# Editing a minibinder against HypA

An aspartate at the end of a helix, beside a run of hydrophobic side chains and the edge of a β-sheet, marks this site on the hydrogenase nickel incorporation protein HypA from the Terrabacteria group. All structures and binding outcomes described here were computed, with no affinity measurements behind them.

Target sequence: MHEAGLARDLISKAEDLAIADGARRVTAVTVRIGALANVTGEHLREHFAEEAKGTLAEGAVVEVVQGPDGEGALSDPYSMDLLLVGIEVEEGG

Starting binder, 75 residues: MPKLRLYLRDDRIVPSLELDGRPLDGFGAPVEVPRDPAERRRLVRAAIAEARRRAAALGLPLRVVYIPARPERLR

In silico complex, binder last:
């Protein structure tokens, strides 16, 4: 289950940053999906929602940015990859 | 729902604070990025502390958005 492993890695990275910052929770993560990565945003979101239960990222929105397709995918050095491009955290009041 | 977002871009400490997607005046002049990682952390913490103060004054939640200079590949 490749998407479950990607979701766990994403959550781990987001939690590490949130804990270092002292944040209360992760509210969004932004992932760029390469056109040749053979992963859909829909499947990533499904796995993320399940894997995030009980973590600081529970309920976080997964924002997806699609990498270039067609001829652009051939020029994209990350066309087979998923990239973490940003996270959003909620600071405690 | 209104919220404050503080954007922290890793390749330059240029904090920006937005309310409903609109930049707020008077928050953070651009800061030259220190070479020392500890000084960078202190500047980031100071920006977050000021954003928290403004969020509390407005009664709004604060979100902090971290944008790395180089996107990290997931495995």
């Amino acid at each position: 289950m490749h998407e479950a492993g990607l979701a766990r890695d994403l959550i781990s990275k987001a939690e590490d940053l949130a804990i270092a910052d002292g944040a209360r929770r992760v509210t969004a993560v932004t992932v760029r999906i390469g056109a040749l990565a053979n992963v859909t945003g829909e499947h990533l979101r499904e796995h993320f929602a399940e894997e995030a239960k009980g973590t600081l990222a529970e309920g976080a929105v997964v924002e997806v940015v699609q990498g270039p397709d067609g001829e652009g995918a051939l020029s994209d050095p990350y066309s087979m990859d998923l990239l973490l491009v940003g996270i959003e955290v909620e600071e405690g009041g | 729902m209104p919220k404050l977002r503080l954007y922290l871009r890793d390749d330059r400490i240029v904090p920006s604070l937005e309310l409903d997607g609109r930049p707020l005046d008077g928050f953070g002049a651009p800061v030259e990025v220190p070479r020392d990682p500890a000084e960078r952390r202190r500047l980031v913490r100071a920006a977050i502390a000021e954003a928290r103060r403004r969020a509390a004054a407005l009664g709004l939640p604060l979100r902090v958005v971290y944008i790395p200079a180089r996107p990290e590949r997931l495995r």

At the start, the binder's third strand paired with the target's sheet at Ile87 and Val89. Binder Tyr66 reached the aspartate, Asp21, and the binder's C-terminal tail followed target residues 81 to 85. Each step edited the template, meaning the best design up to that point, and was compared with it.

## Step 1: I48F, Y66D and I67Y

With I48F, Y66D and I67Y, binding was expected to decrease. Binder Ile48 had rested against target Glu91, Ile67 had grazed Val85, and Tyr66 had engaged Leu17, Asp21 and Ile87. The variant could not be placed reliably on the target and was dropped. An aspartate facing Asp21 could have been repelled, though the three edits were not separated.

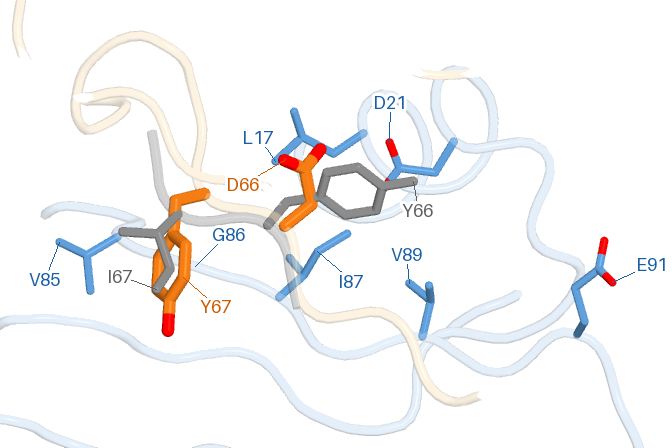
Y66D and I67Y near target Leu17, Asp21, Val85 and Ile87, with old side chains gray, new ones orange and target residues blue. Each close-up shows one of several predicted models, with close polar atoms joined by dashes; some don't hold up in repeat predictions, and the text doesn't count them.

## Step 2: R54V

The sequence containing R54V was predicted to bind about as tightly as the template, which was kept. Neither arginine nor valine at this position in the binder's helix made lasting contact with the target, which probably explains why losing the charge mattered little.

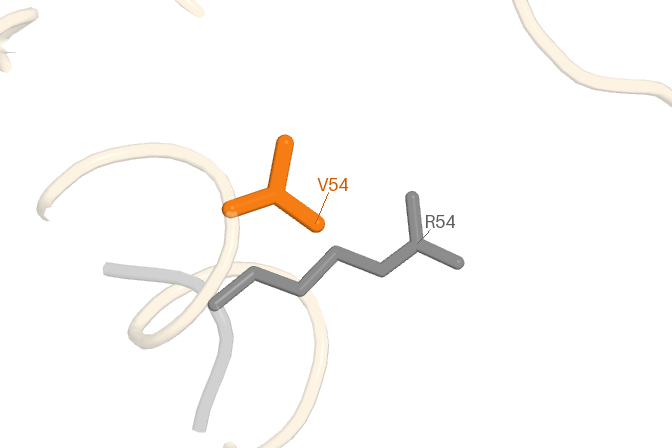
R54V, with no target residue close enough to draw.

## Step 3: R63I, V65L and Y66N

In this binder, R63I, V65L and Y66N greatly reduced predicted binding. Binder Arg63 had lain against target Thr27, Glu88 and Glu90, Val65 against Glu88, and Tyr66 against Leu17 and Asp21. Removing Arg63's charge might have eased repulsion from nearby target Arg25, yet no dependable complex emerged, and the edits were discarded. As in step 1, the loss of the aromatic ring was only one possible cause.

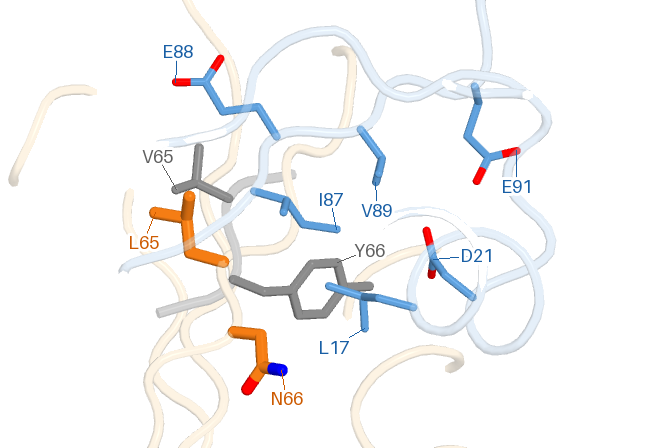
Y66N and V65L beside target Leu17, Asp21, Ile87 and Glu88.

## Step 4: V33A

For V33A, the computed call was far better, and the variant became the template. This binder loop position had no persistent target contact before or after. Elsewhere, the salt bridge to target Glu88 passed from binder Arg5 to Lys3. The smaller side chain may have let the binder settle differently, but the contacts did not explain so large a gain.

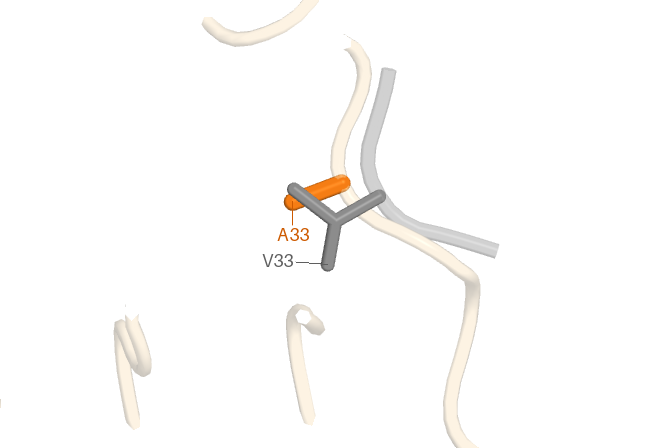
V33A, with no target residue within drawing distance.

## Step 5: K3G

After K3G, modelled binding deteriorated sharply, so the template stood. Lys3, on the binder's first strand, had formed the salt bridge with target Glu88, and the variant had no well-defined placement. Glycine both removes the charge and loosens a strand's backbone, and either effect could have contributed.

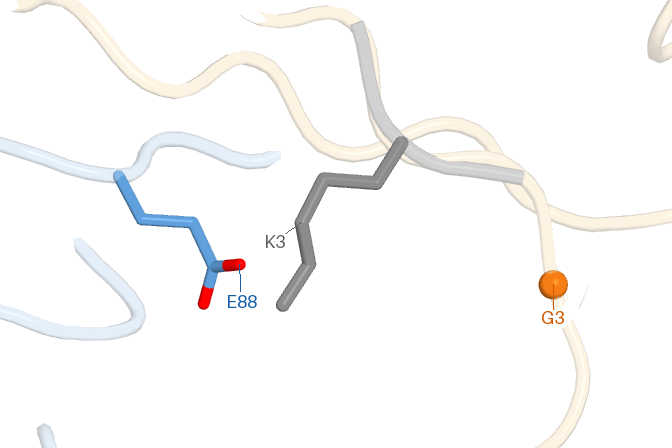
K3G near target Glu88, with the variant laid onto the earlier design's position.

## Step 6: K3A, R52M and P71T

Once K3A, R52M and P71T were introduced, binding was expected to fall far below the template's. Besides the Lys3 salt bridge, the edits touched binder Arg52, which had hydrogen-bonded to the backbone of target Gly92, and Pro71, which had nestled against target Leu83 and Val85. With no trustworthy complex, the loss could not be assigned to any one edit. None was kept.

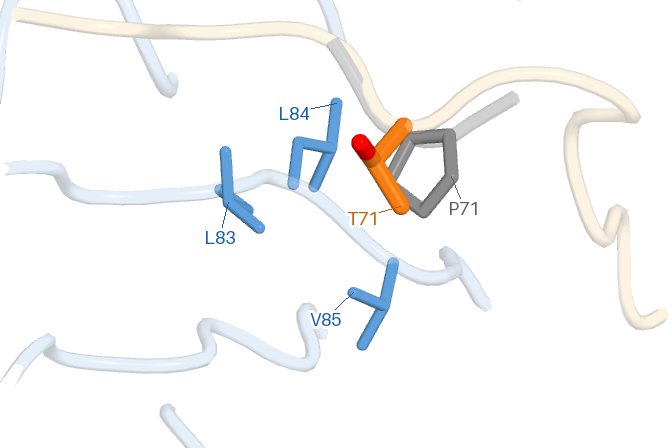
P71T beside target Leu83, Leu84 and Val85.

## Step 7: R9A

The sequence containing R9A was predicted to bind much more loosely and was set aside. Arg9, on the binder's first strand, had made no sustained target contact, yet the variant's position on the target became uncertain. The contacts offered no explanation, although a role in the binder's own fold was possible.

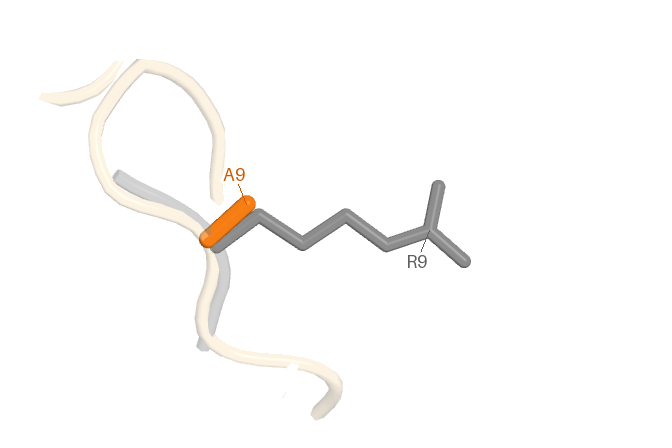
R9A laid onto the earlier design's position, with no target residue near enough to show.

## Step 8: P68I, P71V and R73L

Together, P68I, P71V and R73L severely reduced modelled binding and were not retained. In the binder's tail, Pro68 had brushed target Leu84 and Val85, and Pro71 had met Leu83 and Val85. Binder Arg73 had lain along target Tyr78 and Leu83 while forming a salt bridge with Asp81. No reliable arrangement remained, perhaps because the tail lost both proline rigidity and a charge pair.

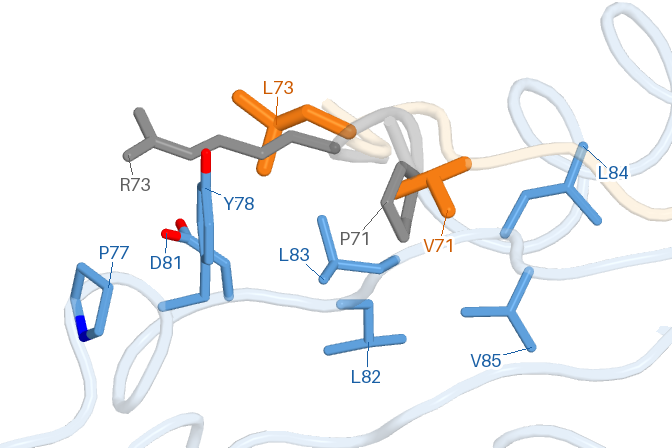
R73L and P71V near target Tyr78, Asp81, Leu83 and Val85.

## Step 9: P68N

For P68N alone, the prediction was far worse, and the template was unchanged. Binder Pro68 had only skimmed target Leu84 and Val85, but the variant could not be positioned with confidence. So large a loss from so light a contact suggested that proline helped shape the backbone where the strand gave way to the tail.

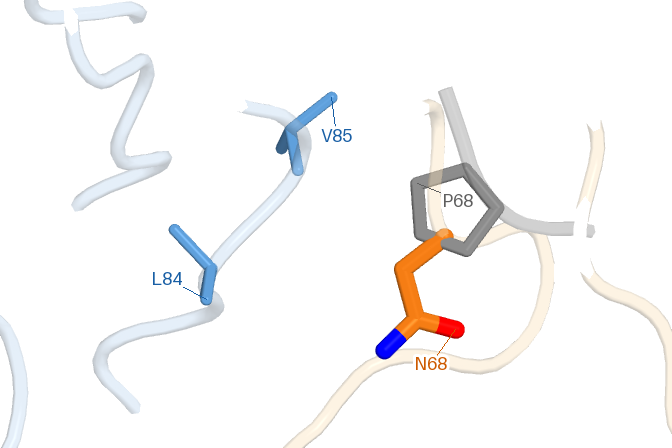
P68N next to target Leu84 and Val85.

## Step 10: Y66T

With Y66T, computed binding deteriorated greatly, and the edit was dropped. Threonine kept the hydrogen bond to target Asp21 and the backbone pairing with Ile87, but lost the ring's packing against Leu17 and Asp21. The binder's helix gained contacts with target Ile19, Ala20 and Asp21, while binder Lys3 lost its salt bridge. Hydrogen bonding at position 66 apparently could not replace a broad nonpolar surface.

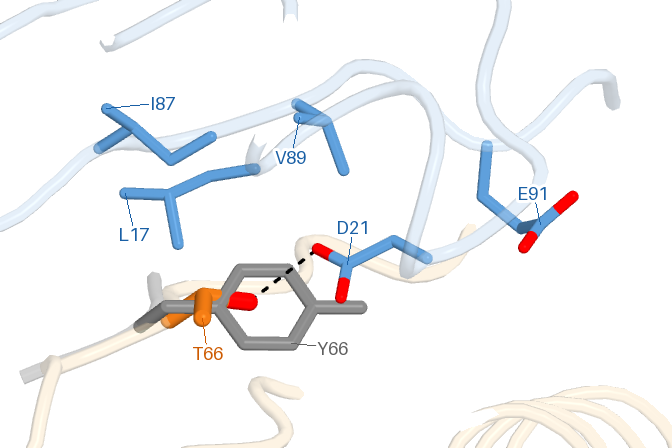
Y66T among target Leu17, Asp21 and Ile87.

## Step 11: Y66V

With Y66V in place, binding was expected to decrease, so tyrosine stayed. Valine retained contact with target Leu17 and the backbone bond to Ile87 but no longer reached Asp21. Binder Val64 and Pro68 gained packing, while Lys3, Arg45 and Leu62 lost polar contacts. The milder loss than with the similarly shaped threonine suggested that this position preferred nonpolar character, with valine too small to replace a ring.

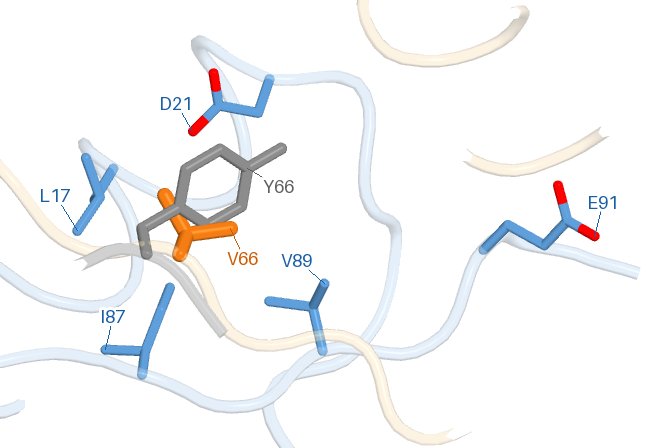
Y66V facing target Leu17, Asp21 and Ile87.

## Step 12: R75Y

The sequence containing R75Y was predicted to bind far more loosely and was discarded. Arg75, the binder's last residue, had hydrogen-bonded through its backbone to target Asp9. Tyrosine could in principle do the same, yet no credible complex formed. A positive charge may have suited the neighborhood of Asp9, or the ring may have fitted poorly.

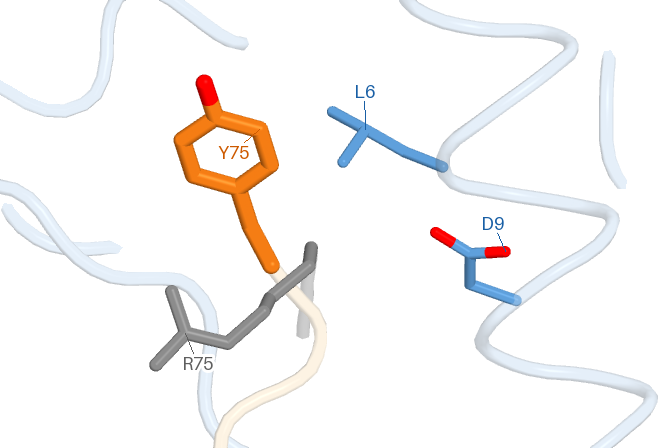
R75Y near target Leu6 and Asp9.

## Step 13: E72I

In this binder, E72I boosted predicted binding and was carried forward. Glu72, in the binder's tail, had formed a salt bridge with target Lys13. Isoleucine gave that up but still leaned on Lys13, kept the backbone bond to Leu84 and added packing against that leucine. A nonpolar side chain probably suited the surface formed by Leu84 and the lysine's hydrocarbon stem.

The wider interface also shifted. Binder Leu8 and Arg41 met target Asp21, and Arg40 formed a salt bridge with it. Binder Lys3, Arg45 and Leu62 lost their respective links to target Glu88, Ala20 and Glu91.

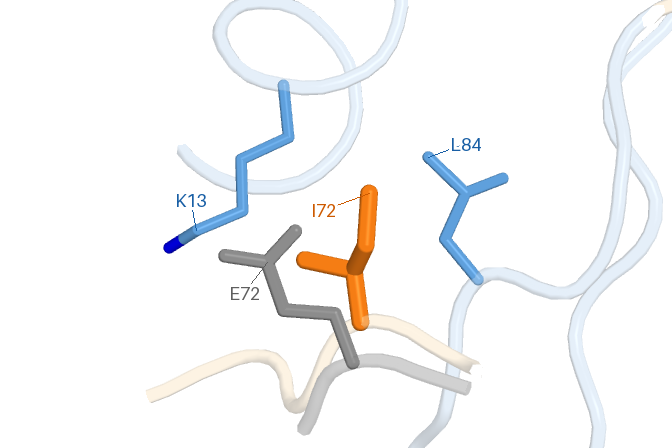
E72I beside target Lys13 and Leu84.

## Step 14: K3I, L19N and Y66F

For K3I, L19N and Y66F, the computed call was better, and all three entered the template. Binder strand positions 3 and 19 had no regular target contact before or after. Phe66 kept the ring's contacts with target Ala18, Asp21, Ala23, Ile87 and Val89, along with the strand pairing, but lost Leu17 and a hydrogen bond to the Asp21 backbone. The hydroxyl therefore seemed dispensable, although no single edit could be credited with the gain.

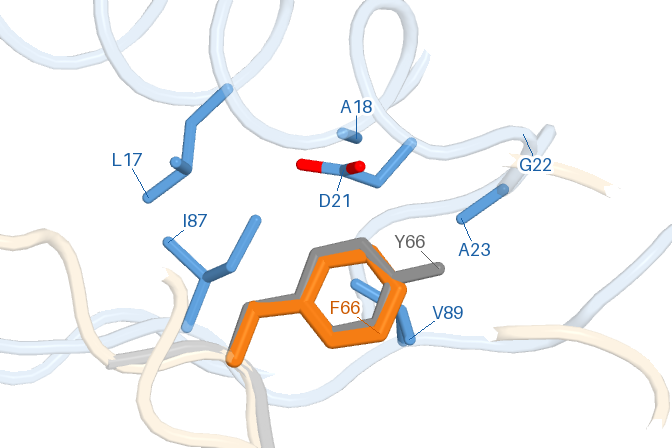
Y66F surrounded by target Ala18, Asp21, Ala23, Ile87 and Val89.

## Step 15: R75K

After R75K, modelled binding held steady, and the template kept arginine. Lysine preserved the backbone hydrogen bond to target Asp9. Set beside the tyrosine result, this suggested that the binder's last position suited a flexible, positively charged side chain.

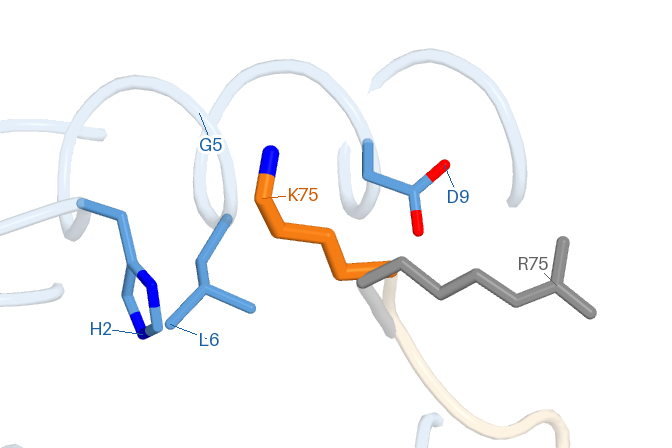
R75K near target His2, Gly5, Leu6 and Asp9.

## Step 16: L8M, V44R and I72R

Once L8M, V44R and I72R were combined, binding was expected to drop steeply, and none was kept. Binder Leu8 and Val44 had both touched target Asp21. Met8 lost that contact, while Arg44 formed a salt bridge with Asp21 as Arg40 lost its own. Binder Arg72 kept its backbone bond and lay against target Lys13 and Leu17, but gave up packing against Leu84.

Binder Arg45 gained polar contacts, whereas Phe66 lost target Ala18. Competition for Asp21 and a like charge beside Lys13 were both plausible causes, neither tested alone.

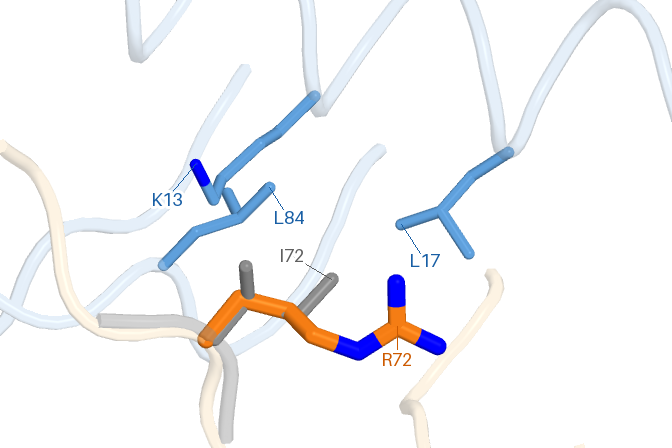
I72R among target Lys13, Leu17 and Leu84.

## Step 17: R45A

The sequence containing R45A bound with roughly unchanged predicted tightness, leaving the template in place. Arg45, in the binder's helix, had only just reached target Glu91, and alanine made no stable contact. That marginal interaction apparently contributed little.

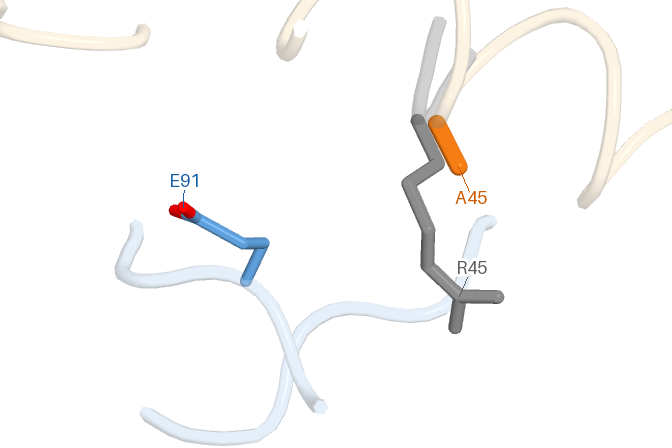
R45A near target Glu91.

## Step 18: R41I

In this binder, R41I did not appreciably alter computed binding and was not adopted. Isoleucine sat against target Asp21 and Gly22 as arginine had, and binder Arg45 gained a hydrogen bond to the Gly22 backbone. This helix position seemed to supply contact surface more than charge.

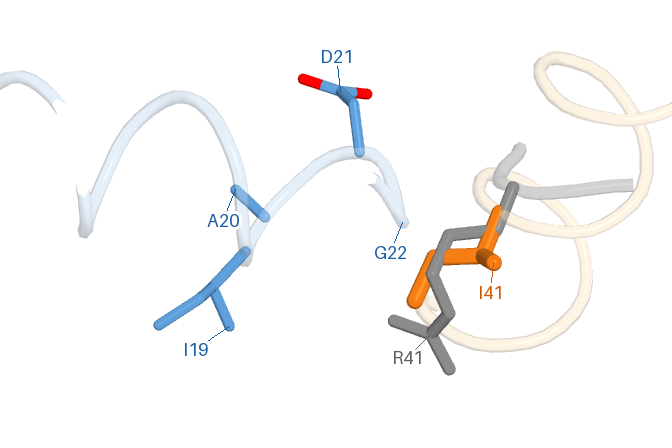
R41I alongside target Ile19, Ala20, Asp21 and Gly22.

## Step 19: L8I

For L8I, the prediction was worse, so leucine remained on the binder's first strand. Both side chains touched target Asp21, and the contacts did not account for the difference. Branching closer to the backbone may have disturbed local packing.

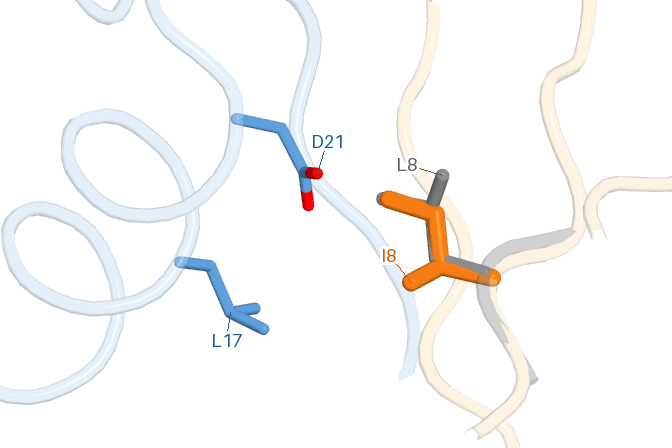
L8I near target Leu17 and Asp21.

## The resulting design

The best design came from step 14 and carried K3I, L19N, V33A, Y66F and E72I. It was predicted to bind far better than the starting binder, with a confidently modelled interface.

Final sequence: MPILRLYLRDDRIVPSLENDGRPLDGFGAPVEAPRDPAERRRLVRAAIAEARRRAAALGLPLRVVFIPARPIRLR

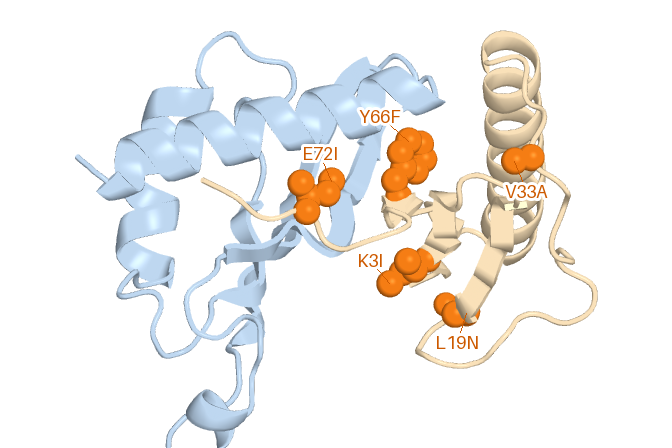
The whole final complex, with the target pale blue, the binder pale orange and side chains that differ from the start as orange spheres.

## What this target wants from a binder

The predictions favored an extended backbone pairing, from binder Val64 and Phe66 on target Val89 and Ile87 to binder Ile72 and Leu74 on target Leu84 and Leu82. Along it, they preferred an aromatic ring at 66, proline at 68, isoleucine over glutamate at 72, and arginine or lysine at 75. Binder Pro71 covered target Leu83 and Val85, and Arg73 paired with Asp81, but neither was edited alone.

Around target Asp21, the favored arrangement combined a salt bridge from binder Arg40 with packing from Leu8, Val44 and either arginine or isoleucine at 41. Away from the interface, the predictions favored alanine at 33 and arginine at 9, while 45 and 54 tolerated losing their charge.

The choices to avoid, on these predictions, were small side chains at binder position 66, especially polar ones, along with asparagine at 68, tyrosine at 75, glycine at 3 and isoleucine at 8. Arginines at 44 and 72 were also suspect, though tried only in combination.